Q: A histidine on an exposed helix anchors the site on this target, a DinB-like domain-containing protein.

The target's sequence: MSLHSKTLADSLQQLYNGDPWISVNFHDHLSRMNATQATKRLGDSHCVWELINHLIYWHQEVMRYLNNERLQQDGDLPDFYLPENHGEENWQASLHRFKHSCEEMLAVIRDYPEERLYEAVPGTEQAVIYYLQGVIEHAAYHLGQIVLLHKYSEVAQ

The starting 82-residue minibinder: GNEEREEEVQKALRRFNKKAEKIYRKYVAKGKDIDSVWIVFGKMWDGFEEFLEEYQDNPDITLDDLEKALEKEIKKIDEALQ

Modelled complex:
Amino acid sequence: MSLHSKTLADSLQQLYNGDPWISVNFHDHLSRMNATQATKRLGDSHCVWELINHLIYWHQEVMRYLNNERLQQDGDLPDFYLPENHGEENWQASLHRFKHSCEEMLAVIRDYPEERLYEAVPGTEQAVIYYLQGVIEHAAYHLGQIVLLHKYSEVAQ
Amino acid sequence: GNEEREEEVQKALRRFNKKAEKIYRKYVAKGKDIDSVWIVFGKMWDGFEEFLEEYQDNPDITLDDLEKALEKEIKKIDEALQ
């Protein structure tokens, strides 16, 4: 039974669309934003649109590190990708892509074998659990930025 | 019960996602714009999720109906991207 993997996945799921200890989640904020709000910046910061694509990028990179068989595939996003077309339809498409990416990441973590959590990831000095915990930390960090940018985007209108 | 239907919903969603990913890579490799492809997927995900809600709430909708709906949505994605 994989108790640590399931606990990590549950924690990350709360950040995506549930009720985490920090009391905010991605879904509540992202679903209330439109494309114009998603392009707002505080100074030279990234915008929310770039941040969700950055999260997708690192989900892909972590899965590559964990599987040691990552293939560079046509259509993989570059880091901090921002479409040239800022239309609402593209924003909704990006939200669907983010939801899909979150579901993939959760599945990988939830099903990860407990007995392999402390094995070194090939090509690194870090154990698997380092990367799984890293996904959670990374999500919480950028969720804080997204919450701030969302609130800014509503006032700055 | 409802747990069994929810399990079938999750299995169908995983199969849908896997098939959609193959179609995504196929059309991007042919030169389709990644944003345009994801617009099509978003619309089809919304449609399929609406069906999944009906499946979960309506016992008259069978597992065979669910599998037919999945294949129909996958076909619509492929046709929309041609």
């Amino acid at each position: 039974m994989s108790l640590h993997s399931k606990t990590l996945a549950d924690s990350l799921q709360q950040l995506y669309n549930g009720d985490p200890w920090i009391s905010v989640n991605f879904h509540d904020h992202l679903s209330r934003m439109n494309a114009t709000q998603a392009t707002k910046r505080l100074g030279d910061s990234h915008c929310v649109w770039e941040l969700i694509n950055h999260l997708i990028y690192w989900h892909q990179e972590v899965m590559r590190y964990l599987n040691n068989e990552r293939l560079q595939q046509d259509g993989d996003l570059p880091d901090f990708y921002l479409p040239e077309n800022h239309g609402e339809e593209n924003w909704q498409a990006s939200l669907h892509r983010f939801k899909h990416s979150c579901e993939e990441m959760l599945a990988v973590i939830r099903d990860y074998p407990e007995e392999r959590l402390y094995e070194a990831v090939p090509g690194t000095e870090q154990a698997v659990i380092y990367y799984l915990q890293g996904v959670i930390e990374h999500a919480a960090y950028h969720l804080g930025q997204i919450v701030l940018l969302h609130k800014y985007s509503e006032v700055a209108q | 019960g409802n747990e069994e239907r929810e399990e079938e919903v999750q299995k169908a969603l995983r199969r849908f996602n896997k098939k959609a990913e193959k179609i995504y890579r196929k059309y991007v490799a042919k030169g389709k714009d990644i944003d345009s492809v994801w617009i099509v997927f978003g619309k089809m995900w919304d449609g399929f999720e609406e069906f999944l809600e009906e499946y979960q709430d309506n016992p008259d909708i069978t597992l065979d109906d669910l599998e037919k709906a999945l294949e129909k949505e996958i076909k619509k994605i492929d046709e929309a991207l041609q």

How are its variants judged?

A: All structures and binding effects are computed estimates, untested by experiment. Each trial is compared with the incumbent, the best design so far. Swaps are always in the binder, and three-letter residues are the target's unless stated otherwise.

Q: Take aspartate 35 to glutamine, in binder helix 2. The aspartate hydrogen-bonds to Tyr81 and rests against it and Pro83. Does predicted binding improve?

A: No, it declines. Glutamine keeps Pro83 but leaves Tyr81, bonding to Ser94 and the Asn90 backbone, apparently a poor trade here.

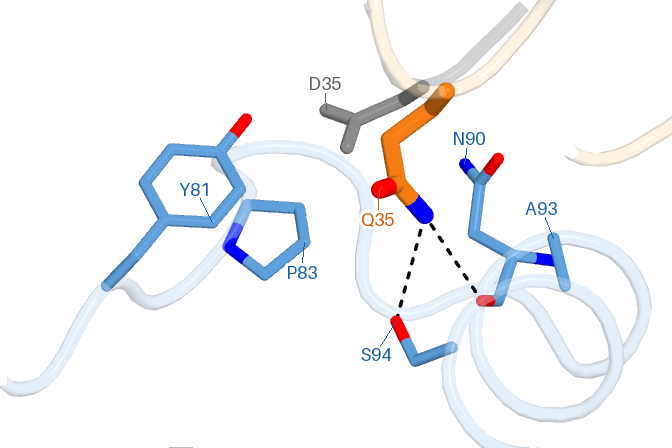
Aspartate 35 to glutamine near Tyr81, Pro83, Asn90 and Ser94, with the old side chain gray, the new orange and target residues blue. These views use one predicted model apiece and draw its polar contacts as dashes; the text goes by what most predictions agree on, which may be fewer bonds.

Q: In helix 2, tryptophan 45 to methionine replaces a ring lying against His96 and His100. Which version is predicted to bind more strongly?

A: The variant, which becomes the incumbent. Methionine touches only His96, while the binder's Glu21 gains a hydrogen bond to His100 and its Trp38 reaches His96. A slimmer, flexible side chain may let these neighbors settle.

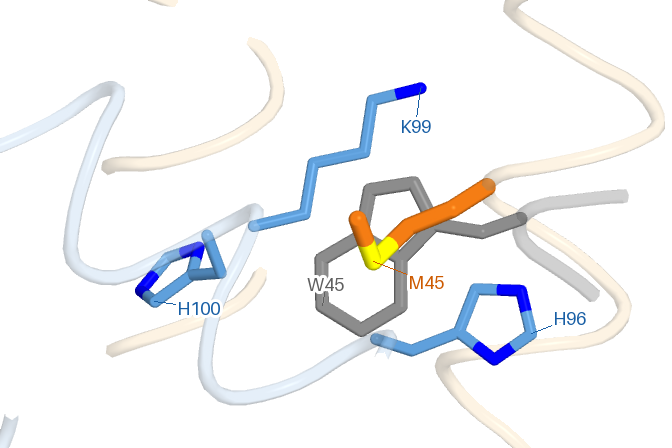
Tryptophan 45 to methionine beside His96, Lys99 and His100.

Q: Glutamate 21 to serine, in helix 1, changes a residue bonded to His100 but near the like-charged Glu104. Is it expected to outperform the incumbent?

A: No, they are on par. Serine hardly reaches either, so losing the bond may offset relieving the repulsion.

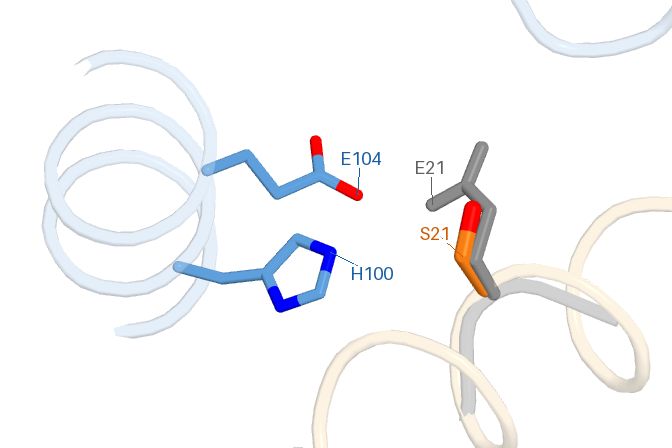
Glutamate 21 to serine beside His100 and Glu104.

Q: Consider arginine 14 to glutamine, glutamate 21 to aspartate, aspartate 35 to glycine and glutamate 49 to aspartate. The originals meet Ala107, His100, Tyr81 and Lys99, respectively. Would predicted binding stay the same?

A: No, it would fall sharply, with no reliable placement of the binder. Shortening four contacting side chains may remove too much reach.

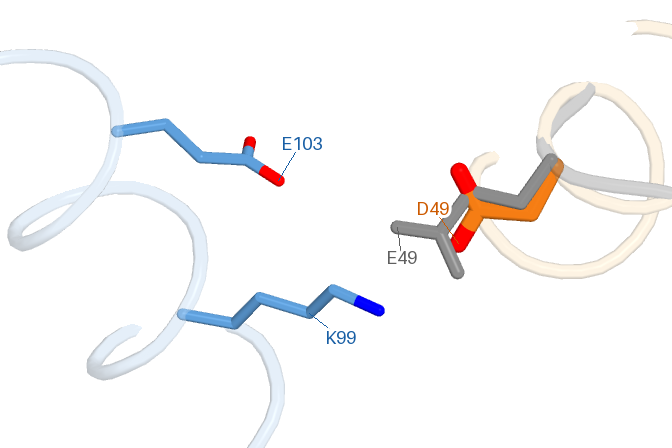
Glutamate 49 to aspartate near Lys99 and Glu103, overlaid on the earlier design's pose.

Q: Tyrosine 24 to histidine, in helix 1, alters a ring that lies against and hydrogen-bonds to Arg97 and the Gly75 backbone. Would it beat the incumbent?

A: Probably not; they are predicted to be even. Histidine only grazes both, suggesting those bonds are dispensable, though the binder's Ala29 gains contact with Asp74.

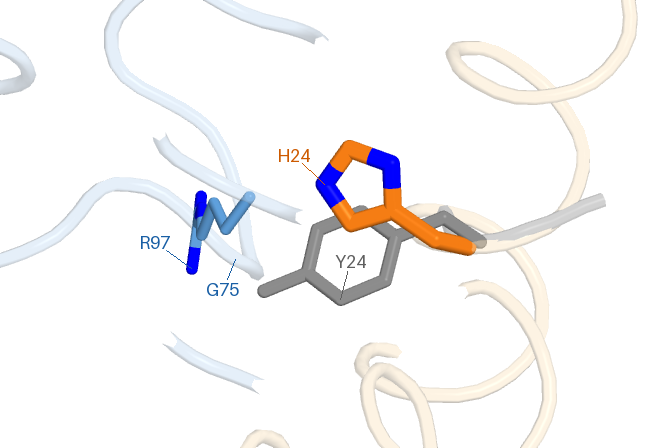
Tyrosine 24 to histidine beside Gly75 and Arg97.

Q: Aspartate 35 to glutamine returns, now alongside the binder's Met45. The aspartate still contacts Tyr81 and Pro83. Tighter or looser?

A: Much looser in the prediction, with no dependable pose. Losing the Tyr81 bond may matter, but the contacts don't explain the larger drop.

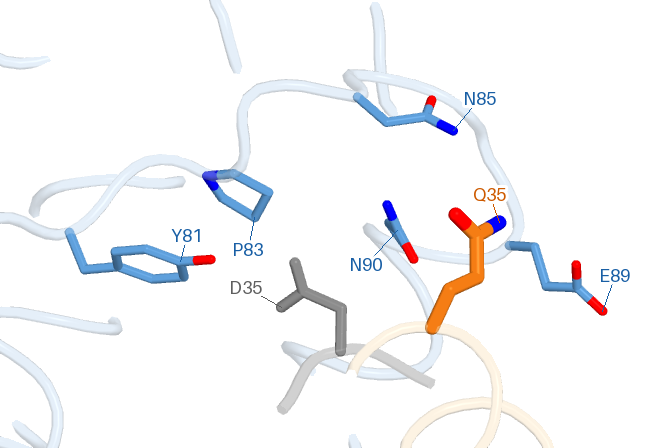
Aspartate 35 to glutamine near Tyr81, Pro83 and Asn90, overlaid on the earlier design's pose.

Q: Asparagine 17 to histidine changes a helix 1 residue that hydrogen-bonds to His100 and Glu103. Does modeled binding improve?

A: Yes, and it is carried forward. Histidine keeps the His100 bond and lies against both residues. Its ring probably covers more surface while staying polar, although the binder's Lys43 loses its salt bridge to Glu89.

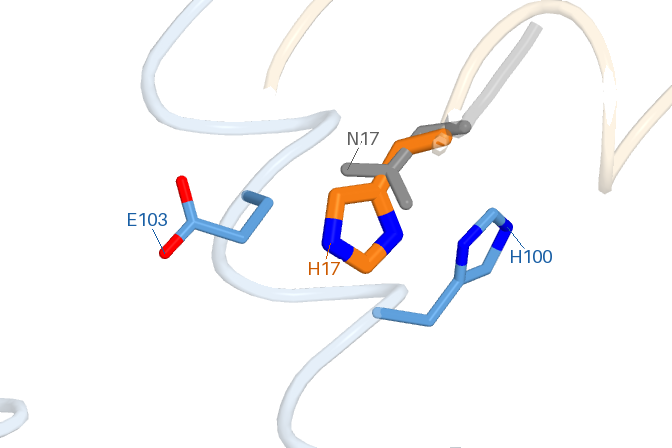
Asparagine 17 to histidine beside His100 and Glu103.

Q: Glutamine 10 to phenylalanine replaces a helix 1 residue without lasting target contact. Which version ranks higher?

A: The incumbent is predicted stronger. The ring meets Arg110, as does the binder's Glu7, but its Glu21 and Tyr24 lose packing against Glu104 and Arg97. Gains at one end of the helix may cost fit at the other.

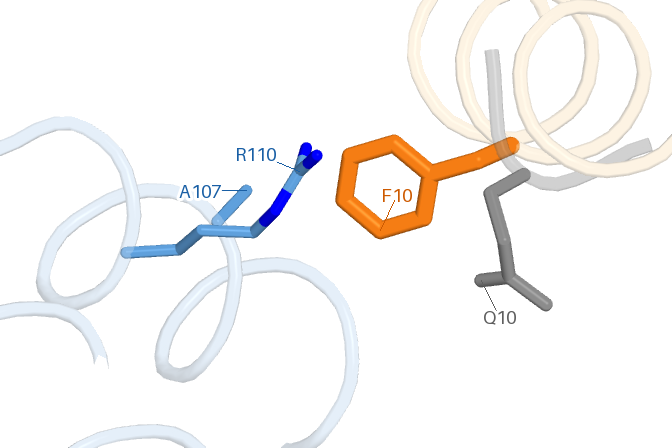
Glutamine 10 to phenylalanine near Ala107 and Arg110.

Q: Take arginine 25 to asparagine, aspartate 35 to valine, tryptophan 38 to valine and isoleucine 39 to asparagine. The arginine holds Asp74 and Asp76, the aspartate Tyr81, and the isoleucine Glu89; the tryptophan spans Ala93, His96, Arg97 and His100. Does the variant outperform the incumbent?

A: No, it is predicted to underperform badly, and its position is uncertain. Losing the broad tryptophan ring is a plausible cause, but these swaps cannot be separated.

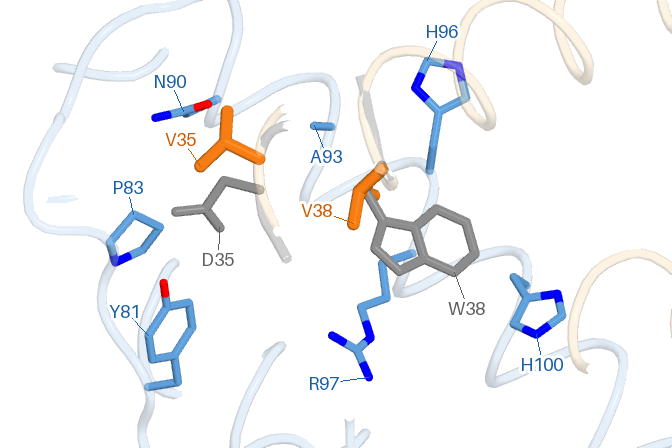
Tryptophan 38 to valine and aspartate 35 to valine near Tyr81, His96, Arg97 and His100, overlaid on the earlier design's pose.

Q: Now combine glutamine 10 to phenylalanine, leucine 13 to asparagine, aspartate 35 to glutamine and glycine 47 to lysine. The leucine brushes Glu103, the aspartate contacts Tyr81 and Pro83, and the others have no stable partner. Would binding be unchanged?

A: No, it is predicted to increase, and all four are kept. Phenylalanine covers Ala107, Arg110 and Asp111, asparagine bonds to Glu103, and glutamine to Ser94 and the Asn90 backbone. Lysine makes no steady contact. Two of these swaps lost on their own, so context seems to matter.

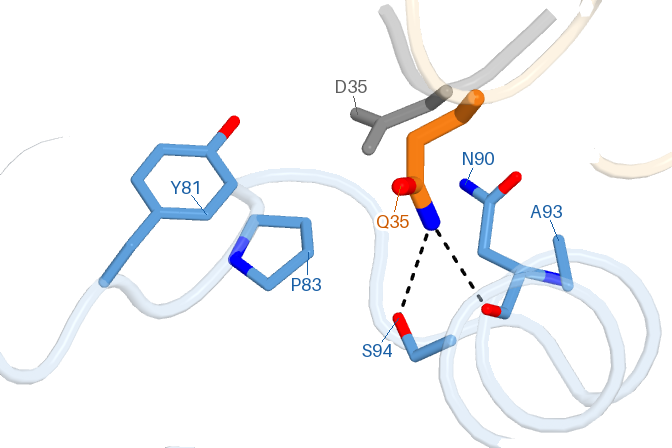
Aspartate 35 to glutamine near Tyr81, Asn90 and Ser94.

Q: Consider glutamate 7 to aspartate, arginine 14 to alanine, alanine 29 to tyrosine and glutamine 35 to glycine. The first two form salt bridges with Arg110 and Asp111, the alanine skims Asp74, and the glutamine bonds to Asn90 and Ser94. Would this beat the incumbent?

A: Probably not; it falls far short in the prediction, without a trustworthy pose. Weakened charge pairing and a helix-loosening glycine could both contribute.

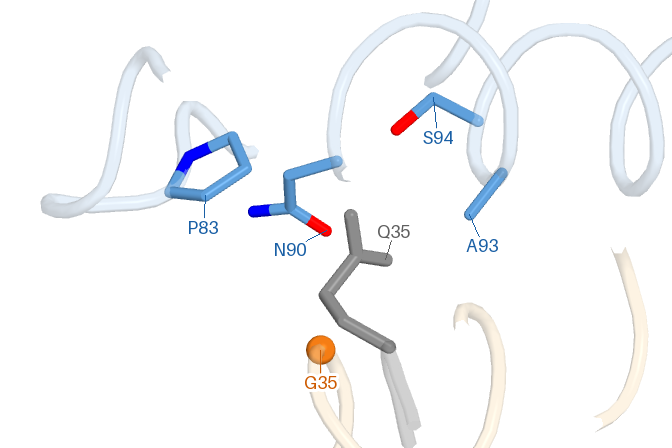
Glutamine 35 to glycine near Asn90 and Ser94.

Q: Alanine 29 to arginine changes a helix 1 residue at the fringe of Asp74. Tighter or looser?

A: Neither; predicted affinity matches the incumbent. Arginine also just grazes Asp74, so an opposite charge nearby seems insufficient without a salt bridge.

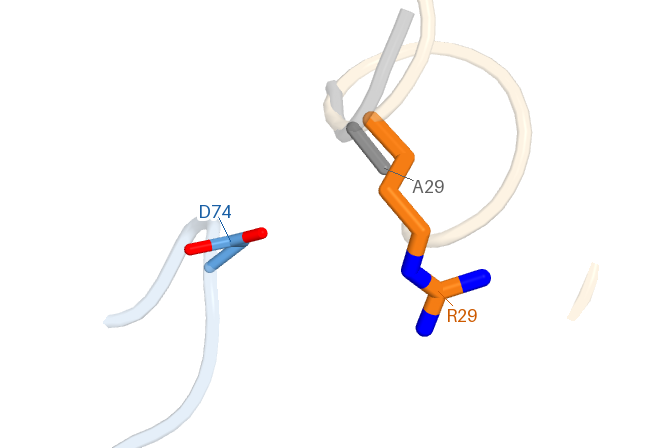
Alanine 29 to arginine near Asp74.

Q: Take arginine 14 to lysine, arginine 15 to glutamate, alanine 20 to leucine and tyrosine 55 to phenylalanine. Only the first has steady partners, Ala107 and Asp111. Does predicted binding improve?

A: Yes, giving a new incumbent. Lysine preserves both contacts and leucine reaches His100. The other two stay clear, and the binder's Gln35 loses its Ser94 bond. Added nonpolar cover on His100 may help, though no trial isolates it.

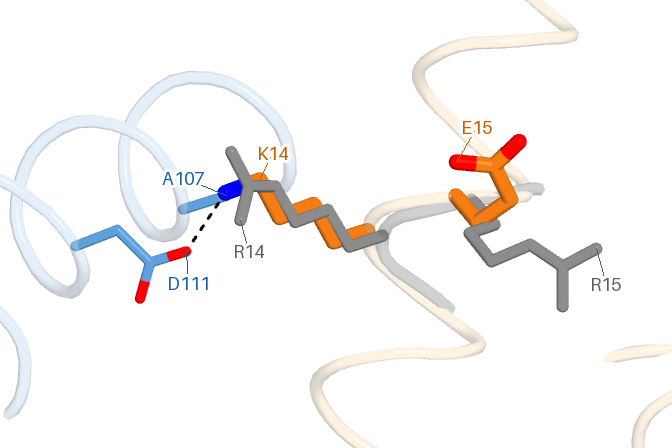
Arginine 14 to lysine and arginine 15 to glutamate near Ala107 and Asp111.

Q: Next come glutamate 7 to arginine, arginine 25 to glutamine, alanine 29 to glycine and glutamate 49 to alanine. The glutamates pair with Arg110 and Lys99, the arginine holds Gln73, Asp74 and Asp76, and the alanine has no firm partner. Which version is stronger?

A: The incumbent, by prediction. All three salt bridges vanish, and the binder's Phe10 loses its contacts. Lost charge complementarity is a likely reason.

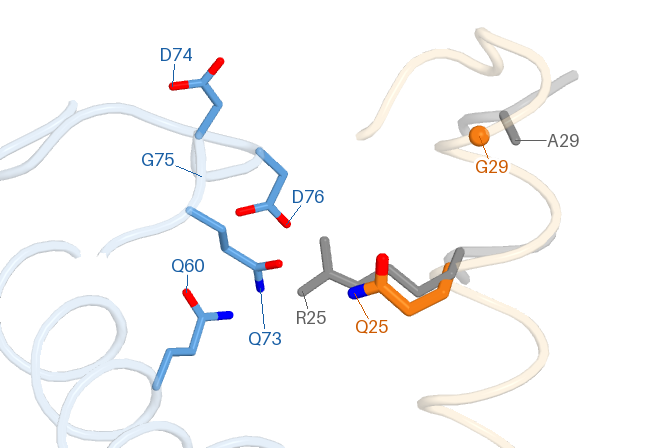
Arginine 25 to glutamine and alanine 29 to glycine near Gln73, Asp74 and Asp76.

Q: Tyrosine 24 to aspartate replaces the ring against Gly75 and Arg97. Is it expected to outperform the incumbent?

A: No, it underperforms. Aspartate scarcely reaches Arg97, and the binder's Arg25 and Val28 let go of Asp74. Since histidine was tolerated, the trouble may be the missing ring or a negative charge beside an acidic loop.

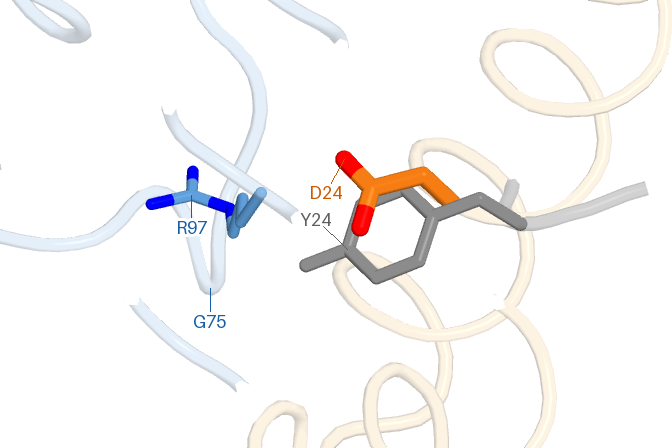
Tyrosine 24 to aspartate beside Gly75 and Arg97.

Q: Consider lysine 14 to glutamate, arginine 25 to lysine, alanine 29 to lysine and methionine 45 to histidine. The lysine pairs with Asp111, the arginine grips Gln73, Asp74 and Asp76, the alanine is free, and the methionine lies across His96, Lys99 and His100. Would binding hold steady?

A: No, it is predicted to drop steeply. Glutamate pairs with Arg110 but faces the like-charged Asp111. Lysine 25 merely touches Gln73, lysine 29 brushes Asp74, and histidine keeps only Lys99. Repulsion and lost contacts probably add up.

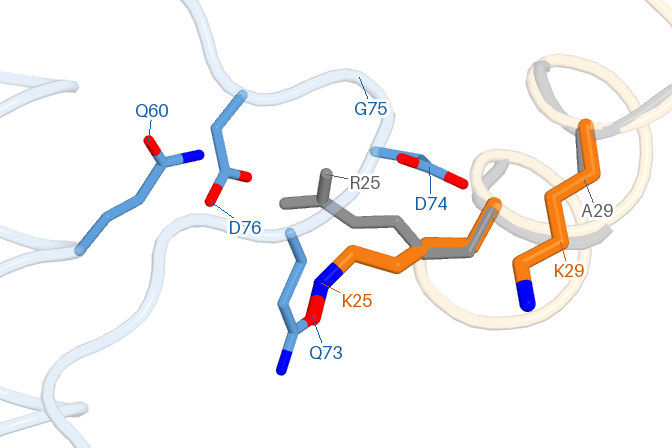
Arginine 25 to lysine and alanine 29 to lysine near Gln73, Asp74 and Asp76.

Q: Which design is best overall?

A: The one completed by the trial that introduced the binder's Leu20. It is predicted to bind far better than the start, with a confidently modeled interface.

Its sequence: GNEEREEEVFKANKEFHKKLEKIYRKYVAKGKDIQSVWIVFGKMMDKFEEFLEEFQDNPDITLDDLEKALEKEIKKIDEALQ

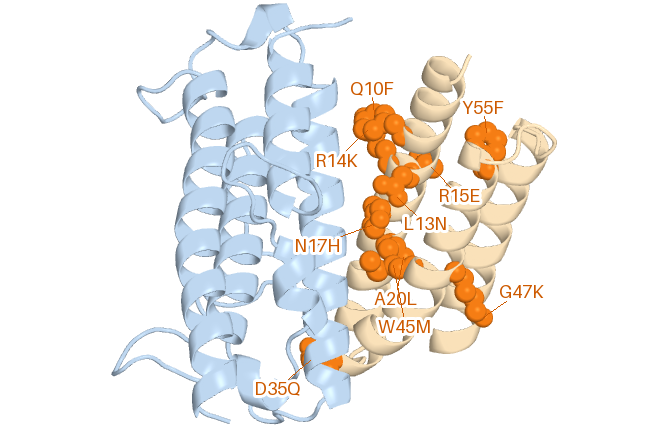
The final complex, target pale blue and binder pale orange, with side chains that differ from the start as orange spheres.

Q: What does this target want from a binder?

A: The predictions favor surrounding His96 and His100 with the binder's His17, Leu20, Trp38 and Met45, with flexible methionine preferred to tryptophan at 45. Around that center they favor matched charges: binder glutamates at 7 and 49 for Arg110 and Lys99, a positive residue at 14 for Asp111, and arginine at 25 for the Asp74–Asp76 loop. Binder position 24 suits a polar ring, while 21 and 29 tolerate some change. The binder's Phe10 and Gln35 appear in an improvement only together and with other swaps, including the Asn13 that bonds to Glu103. The predictions discourage aspartate at 24, and combinations that reverse paired charges or shorten several contacting side chains at once.